Q: This site on the Acinetobacter spore coat protein U domain-containing protein mixes charged side chains with prolines and other nonpolar residues, many of them in loops. How does a minibinder cover the greasy parts while giving the charges a partner or leaving them in water?

The target is: MKKLITAMLLSIALTPTTYGAPTPFKINQKTGFITYGSCHMESCSWAKSVSTTIIQNTPNQAILDVKILGGNSPDVSNAAKKISWAKKPHKITLTCSYQHPSISIGGQLDVLPLNSFGVPRVLESSANLYFAYCHSFNGDISDGIKKFGYNVQPE

The starting binder is: MRRRRVAEIRSVRLAEESEDERHYLVKFELDGRRYAVDVAVTREGRAWVESEPLPRDIKLVAELLSLYRARIVSADDLRLVVV

Here is the predicted structure of the unmutated complex.
């Protein structure tokens, strides 16, 4: 009597249940890197990093004190050669957060509405700074929102 | 005849100003959704939304809120928009 033991190797391909875990922040602490802000009426704004101090860094939130030199140019083409830099840096505070991405400049706090509708034009320079420092990302704002999975509604 | 739709104003802030235009960051809630909209306003009282495709009623609310903030329209005009 031969017992047929059909070893059914149940190959349960456990498709990994990928949590929607957000990509960790990639904080950019380099000095001298240039961030595009925005252009309006032949005046383009720029920022050059002077220093970045990490005040808090947890898996869910990082708080950055950043000193930048503000700069201006007449247009975006070949801008590095045409940027007129401020003489003194100023401080901004960035909160790297998937729930409440925010920036504080001159006492004005803005939570950035990073969502599929995009950000209002007056917040474009702030959103560019956010992505540059919190994610080391210098692409278009809409691409950053999509790449990192932001869905933050306006406050 | 129809149920009123009321825009709940959250903030209207002058965010940028040039010789020709003022730009307001307008935040409001309508139909359970929150909006943040950049509205350009001229001295002649023209207003338009500069960014992003939005439904016409949302653009209209944002434009009227900015004109009210700029003191071009009155509170009575705001009531007429909430339809």
């Amino acid at each position: 009597m031969k017992k047929l033991i059909t070893a059914m190797l149940l190959s349960i391909a456990l498709t990994p249940t990928t949590y929607g875990a957000p990509t960790p922040f990639k904080i950019n602490q380099k000095t001298g890197f240039i961030t595009y802000g925005s252009c309006h009426m032949e005046s383009c704004s720029w920022a050059k990093s002077v220093s970045t101090t990490i005040i808090q860094n947890t898996p869910n939130q990082a708080i950055l004190d950043v000193k930048i030199l503000g700069g201006n140019s007449p247009d975006v083409s070949n801008a590095a050669k045409k940027i007129s830099w401020a003489k003194k840096p100023h401080k901004i505070t960035l909160t790297c957060s998937y729930q409440h991405p925010s920036i504080s400049i001159g006492g004005q706090l803005d939570v950035l509405p990073l969502n599929s509708f995009g950000v209002p034009r007056v917040l474009e320079s702030s959103a560019n700074l956010y992505f540059a420092y919190c994610h080391s990302f210098n692409g278009d704002i809409s691409d950053g929102i999509k790449k990192f999975g932001y869905n933050v509604q306006p406050e | 005849m129809r149920r009123r739709r009321v825009a709940e104003i959250r903030s209207v802030r002058l965010a940028e100003e040039s010789e020709d235009e003022r730009h307001y960051l307008v935040k409001f809630e309508l139909d359970g959704r929150r909006y943040a909209v950049d509205v350009a306003v001229t001295r002649e009282g023209r207003a338009w939304v500069e960014s992003e495709p939005l439904p016409r009623d949302i653009k209209l609310v944002a434009e009227l809120l900015s004109l009210y903030r700029a003191r071009i329209v009155s509170a009575d005009d705001l009531r007429l928009v909430v339809v």

A: Each variant tests that balance by editing the binder, and is compared with the current lead, the best design so far. All structures and binding outcomes here are computed predictions, and none comes from an assay.

Q: True or false: Ala15Val makes the binder weaker.

A: True, it is predicted to be far weaker. Ala15, on the binder's first strand, rests against target Val122, and with valine there is no reliable bound pose. The two extra methyl groups probably crowd a close fit.

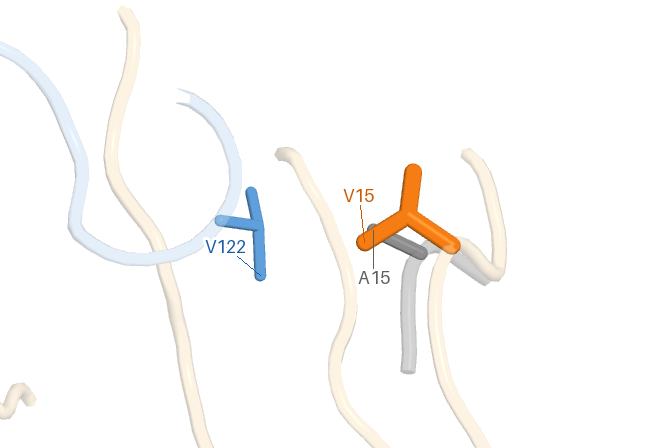
Ala15Val is shown beside target Val122, with the old side chain gray, the new one orange and the target blue. These views use one predicted model apiece and draw its polar contacts as dashes; the text follows the consensus of the predictions, so the two can differ.

Q: Does the Leu54Val variant hold the target more tightly?

A: Seemingly yes, by the predictions. Leucine at this loop position has no steady target contact, while valine meets target Phe117, as do binder Tyr35 and Val37 now. The shorter side chain may let this region settle against the aromatic ring. This variant becomes the current lead.

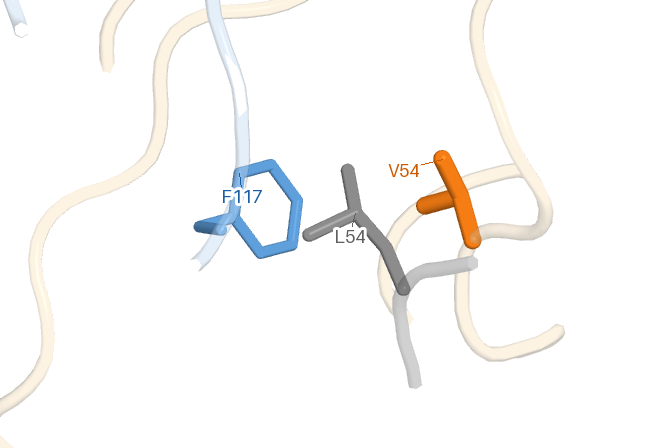
Leu54Val is shown with target Phe117.

Q: How does Glu8Thr stack up against the current lead?

A: Roughly level in predicted binding. Neither residue at this first-strand position keeps contact with the target, which may be why the lost charge matters little. The edit is not kept.

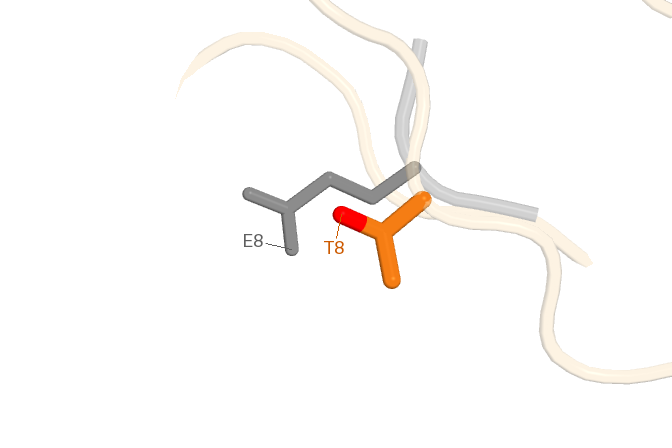
Glu8Thr is shown with no target residue close enough to draw.

Q: True or false: His23Gln + Arg34Lys weakens binding.

A: True, and the predicted loss is large. Binder His23, on the second strand, lies against target His40 and hydrogen-bonds to it and Arg121, while third-strand Arg34 rests on target Pro154. The variant cannot be placed with confidence. Both edits keep polarity but give up a flat group, and either could be responsible.

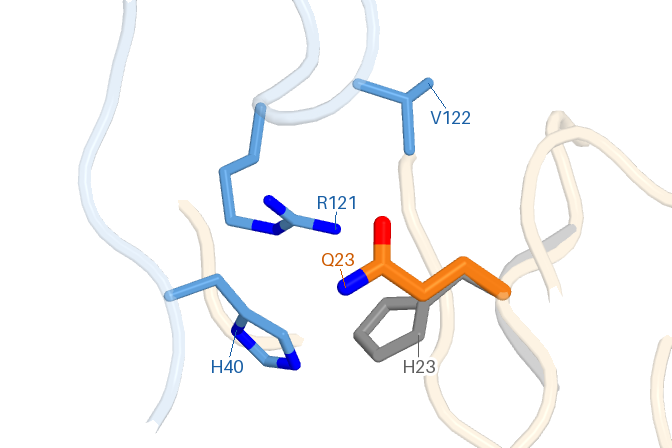
His23Gln is laid onto the earlier pose, beside target His40, Arg121 and Val122.

Q: Does Arg10Lys give a tighter hold?

A: Seemingly not; its modelled grip loosens. Arg10, on the first strand, lies against target Glu155, which lysine only grazes. The positive charge is preserved, so arginine's reach and broad tip probably matter.

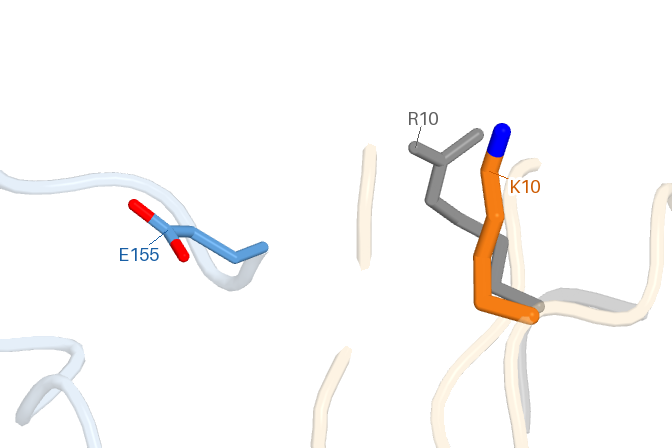
Arg10Lys is shown with target Glu155.

Q: Where does Ala36Leu stand against the current lead?

A: Far behind it in computed binding. Ala36, on the third strand, touches target Pro120 and Pro154. Leucine keeps both and adds target Pro113, so the contacts alone don't explain the loss. Its bulk may strain the fit among these rigid rings.

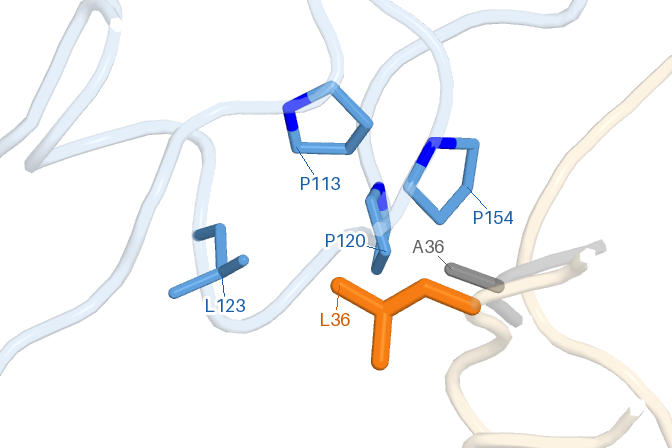
Ala36Leu is shown among target Pro113, Pro120, Leu123 and Pro154.

Q: True or false: Arg10Met + Leu25Tyr makes a weaker binder.

A: True, predicted binding falls sharply. Binder Arg10 meets target Glu155, and second-strand Leu25 sits on a nonpolar patch of target Pro120, Val122 and Leu123. No convincing pose remains after the edits. Methionine removes a charge and tyrosine may be too large for the patch, but their effects can't be separated.

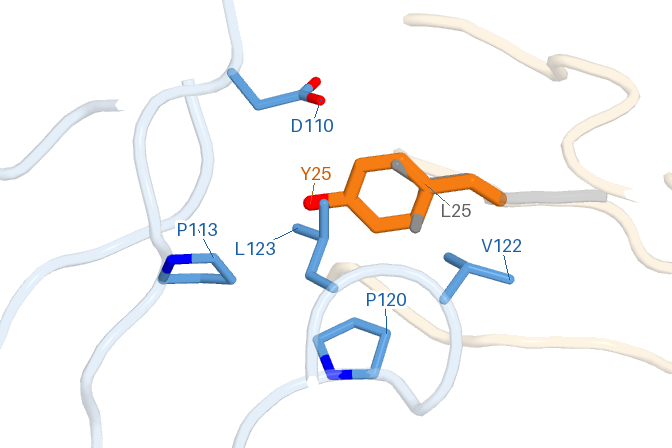
Leu25Tyr is shown with target Asp110, Pro113, Pro120, Val122 and Leu123.

Q: Does Arg34His + Glu50Leu hold on more firmly?

A: Seemingly not; the predicted hold is much looser. Binder Arg34 touches target Pro154 and fourth-strand Glu50 lies against target Arg121, whereas the variant's placement is uncertain. Removing an acid beside that arginine is a plausible cost, though the histidine may contribute.

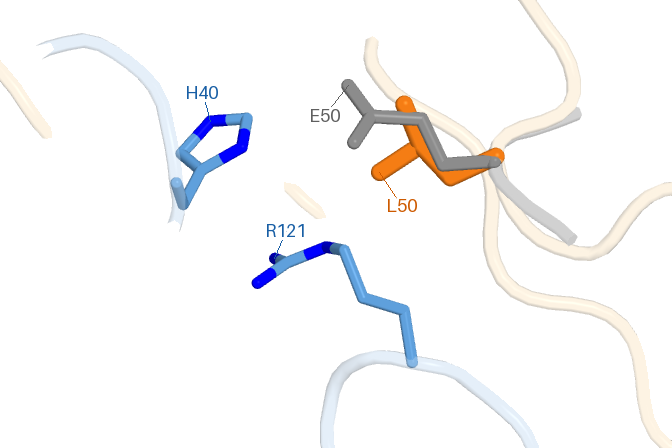
Glu50Leu is laid onto the earlier pose, near target His40 and Arg121.

Q: How does Arg13Asp compare with the current lead?

A: It is predicted to trail badly. Arg13, on the first strand, lies along target Gln108 and forms a salt bridge with target Asp110. Aspartate yields no dependable pose, probably because it is shorter and sets one negative charge against another.

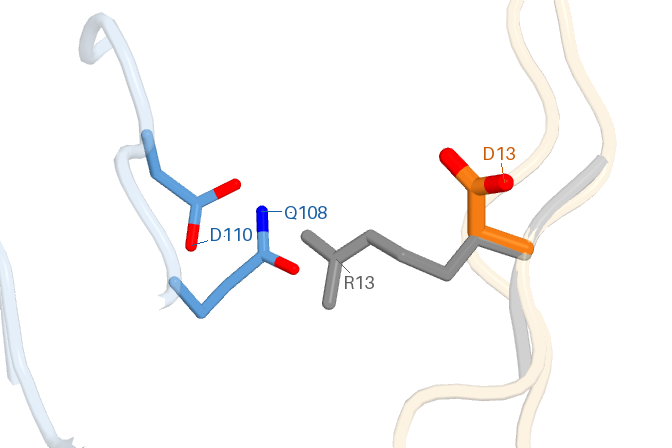
Arg13Asp is laid onto the earlier pose, facing target Gln108 and Asp110.

Q: True or false: Lys27Val + Ala36Pro weakens the binder.

A: True, by a wide computed margin. Second-strand Lys27 only brushes target Glu155, while binder Ala36 fits against target Pro120 and Pro154. The edited binder has no clear bound position. Proline lacks the backbone hydrogen used in strand pairing and may distort the sheet, though neither edit is tested alone.

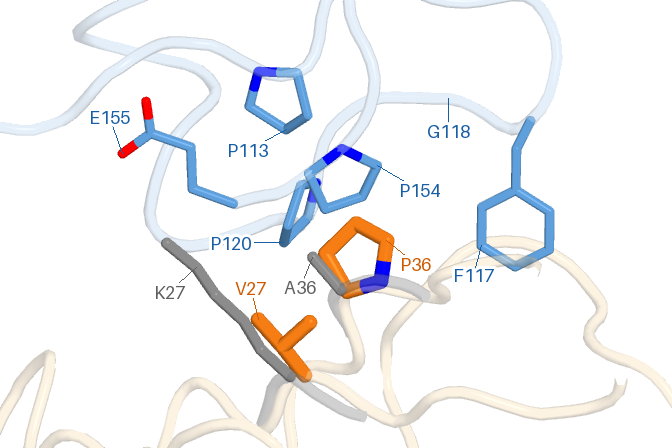
Lys27Val + Ala36Pro is laid onto the earlier pose, with target Pro113, Phe117, Gly118, Pro120, Pro154 and Glu155.

Q: Does Arg13Thr + Glu16Lys tighten the grip?

A: Seemingly not; it is expected to loosen greatly. On the binder's first strand, Arg13 pairs with target Asp110, and Glu16 pairs with target Arg121 while touching target Val122. No trustworthy pose emerges for the variant. Removing one charge and reversing the other likely undoes both salt bridges.

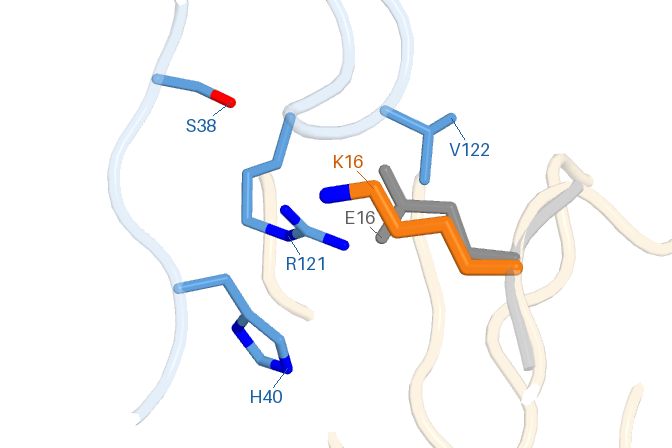
Glu16Lys is laid onto the earlier pose, near target Ser38, His40, Arg121 and Val122.

Q: How does Glu52Arg + Val61Glu stack up?

A: Ahead of the current lead in predicted binding. Neither loop position 52 nor fifth-strand position 61 has steady target contact, before or after. Elsewhere, binder Ser51 now touches target Arg121 and hydrogen-bonds to its backbone, and target Phe117 trades binder Tyr35, Val37 and Val54 for Pro53. The effect looks indirect, perhaps a resettling of the loop, and can't be assigned to one edit. Both join Leu54Val in the current lead.

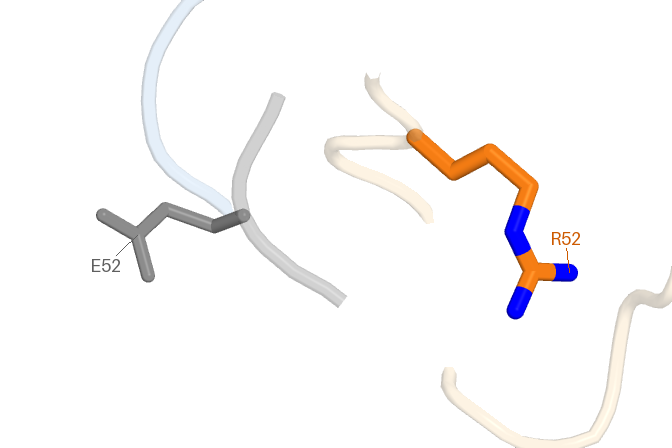
Glu52Arg is shown with the old binder laid onto the new pose and no target residue near enough to draw.

Q: True or false: Leu25Lys makes binding weaker.

A: True, far weaker in the prediction. Leucine covers target Pro120, Val122 and Leu123, but lysine makes no lasting contact and the binder adopts a different pose. Burying a charge against that greasy patch is probably too costly.

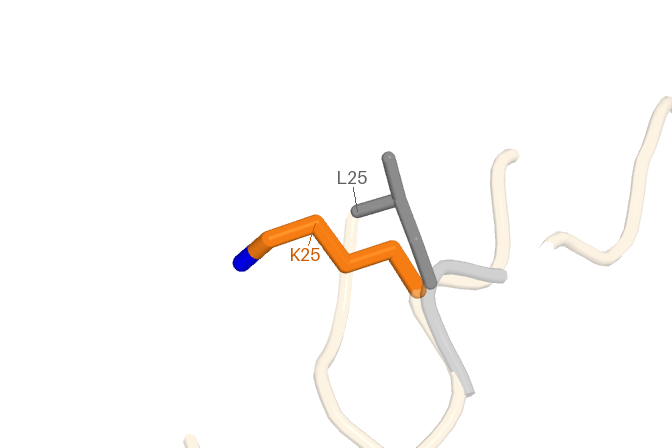
Leu25Lys is shown with the old binder laid onto the new pose and no target residue within drawing range.

Q: Does Arg34Tyr + Pro53Met hold the target more tightly?

A: Seemingly not; computed binding drops steeply. Tyrosine rests on target Pro154, where arginine only skims target residues 153 to 155. Methionine keeps proline's contacts with target Phe117, Gly118, Val119 and Pro120. Binder Glu50 gains a salt bridge to target Arg121, but binder Asp38 and Ser51 lose their packing against target Val122 and Arg121, respectively. These mixed changes don't settle the cause, though proline's rigidity may help shape the binder's loop.

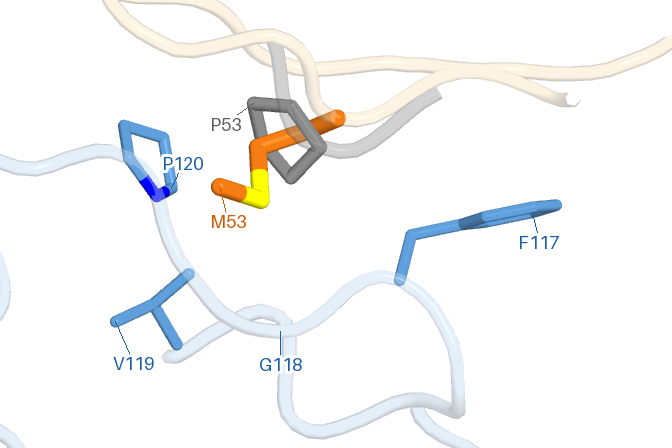
Pro53Met is shown against target Phe117, Gly118, Val119 and Pro120.

Q: How does Arg10Gln + Ala36Ile fare against the current lead?

A: Behind it in modelled binding. Glutamine loses arginine's faint contact with target Glu155. Isoleucine reaches target Pro113 and Pro120 as well as Pro154, which alanine already touches. As with leucine at this position, added bulk may fit poorly, but the glutamine could share the blame.

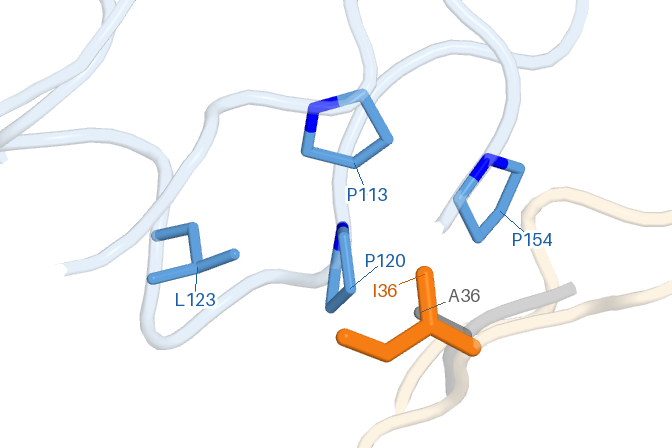
Ala36Ile is shown among target Pro113, Pro120, Leu123 and Pro154.

Q: True or false: His23Phe + Lys27Tyr makes a weaker binder.

A: False, it is predicted to bind more strongly. Phenylalanine keeps histidine's contact with target His40 but gives up the hydrogen bond to target Arg121. Tyrosine lies against target Pro154 and Glu155, where lysine hardly reaches the latter. Binder Arg10 gains a hydrogen bond to the backbone of target Glu155, and binder Ala36 and Asp38 gain contact with target Pro120. Binder Glu21 loses its hydrogen bond to target His40, and binder Ser51 its packing on target Arg121. The aromatic surfaces may outweigh those losses, though neither edit can be credited alone. Both enter the current lead.

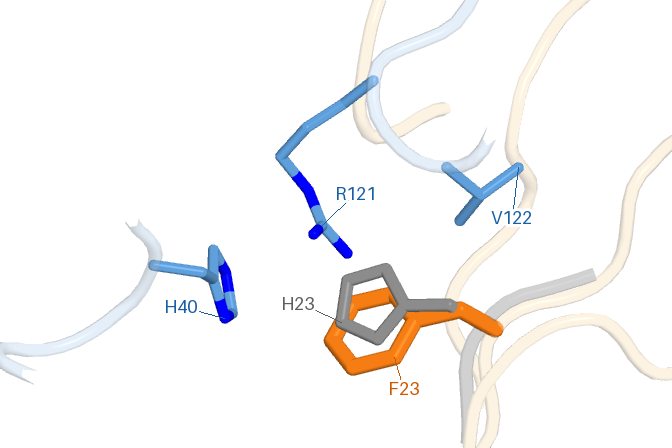
His23Phe is shown with target His40, Arg121 and Val122.

Q: Does Arg34Gln + Asp38Phe hold on more tightly?

A: Seemingly not; its predicted grip is far looser. Binder Arg34 only skims target residues 153 to 155, but third-strand Asp38 touches target Pro120 and Val122 and hydrogen-bonds to the backbone of target Arg121. The variant has no reliable pose. Phenylalanine's side chain cannot make that bond and may crowd the site, although the glutamine's part is unknown. Neither edit is kept.

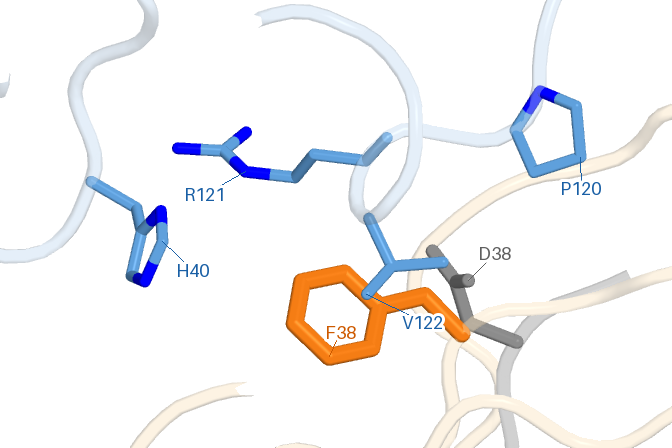
Asp38Phe is shown with target His40, Pro120, Arg121 and Val122.

Q: Which design is best overall?

A: The one carrying His23Phe + Lys27Tyr + Glu52Arg + Leu54Val + Val61Glu. It is predicted to bind far better than the start, with a confidently modelled interface.

Its sequence is: MRRRRVAEIRSVRLAEESEDERFYLVYFELDGRRYAVDVAVTREGRAWVESRPVPRDIKLEAELLSLYRARIVSADDLRLVVV

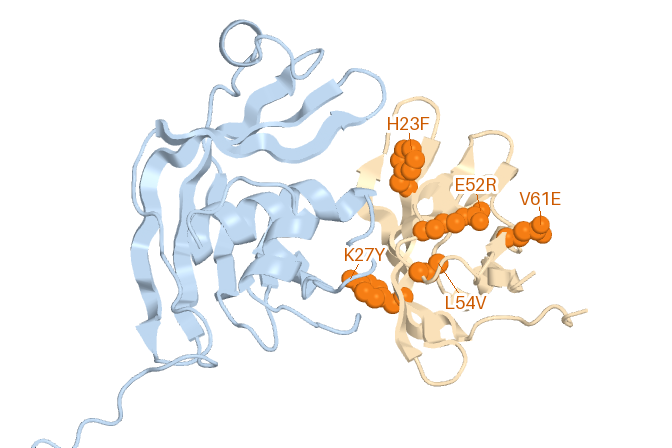
The final complex has the target in pale blue, the binder in pale orange and the side chains that differ from the start as orange spheres.

Q: What does this target want from a binder?

A: The predictions favor a closely fitted nonpolar centre. Binder Leu25 covers target Pro120, Val122 and Leu123, with small alanines at binder positions 15 and 36. In the binder's loop, Pro53 follows target residues 117 to 120, and Pro55 meets target Phe117. The binder's aromatic pair, Phe23 and Tyr27, is favored against target His40 and Pro154, respectively.

Around that centre, they favor matched polar partners: binder Arg13 for target Asp110, and binder Glu16 and Glu50 for target Arg121. Binder Asp38 and Ser51 hydrogen-bond to that arginine's backbone, and binder Arg10 to the backbone of target Glu155.

On the binder, they argue most directly against added bulk at 15 or 36, lysine at 10 or 25, and an acid at 13. Paired edits also suggest caution in replacing Glu16, Arg34, Asp38, Glu50 or Pro53. A side chain that touches more of the target does not necessarily improve predicted binding.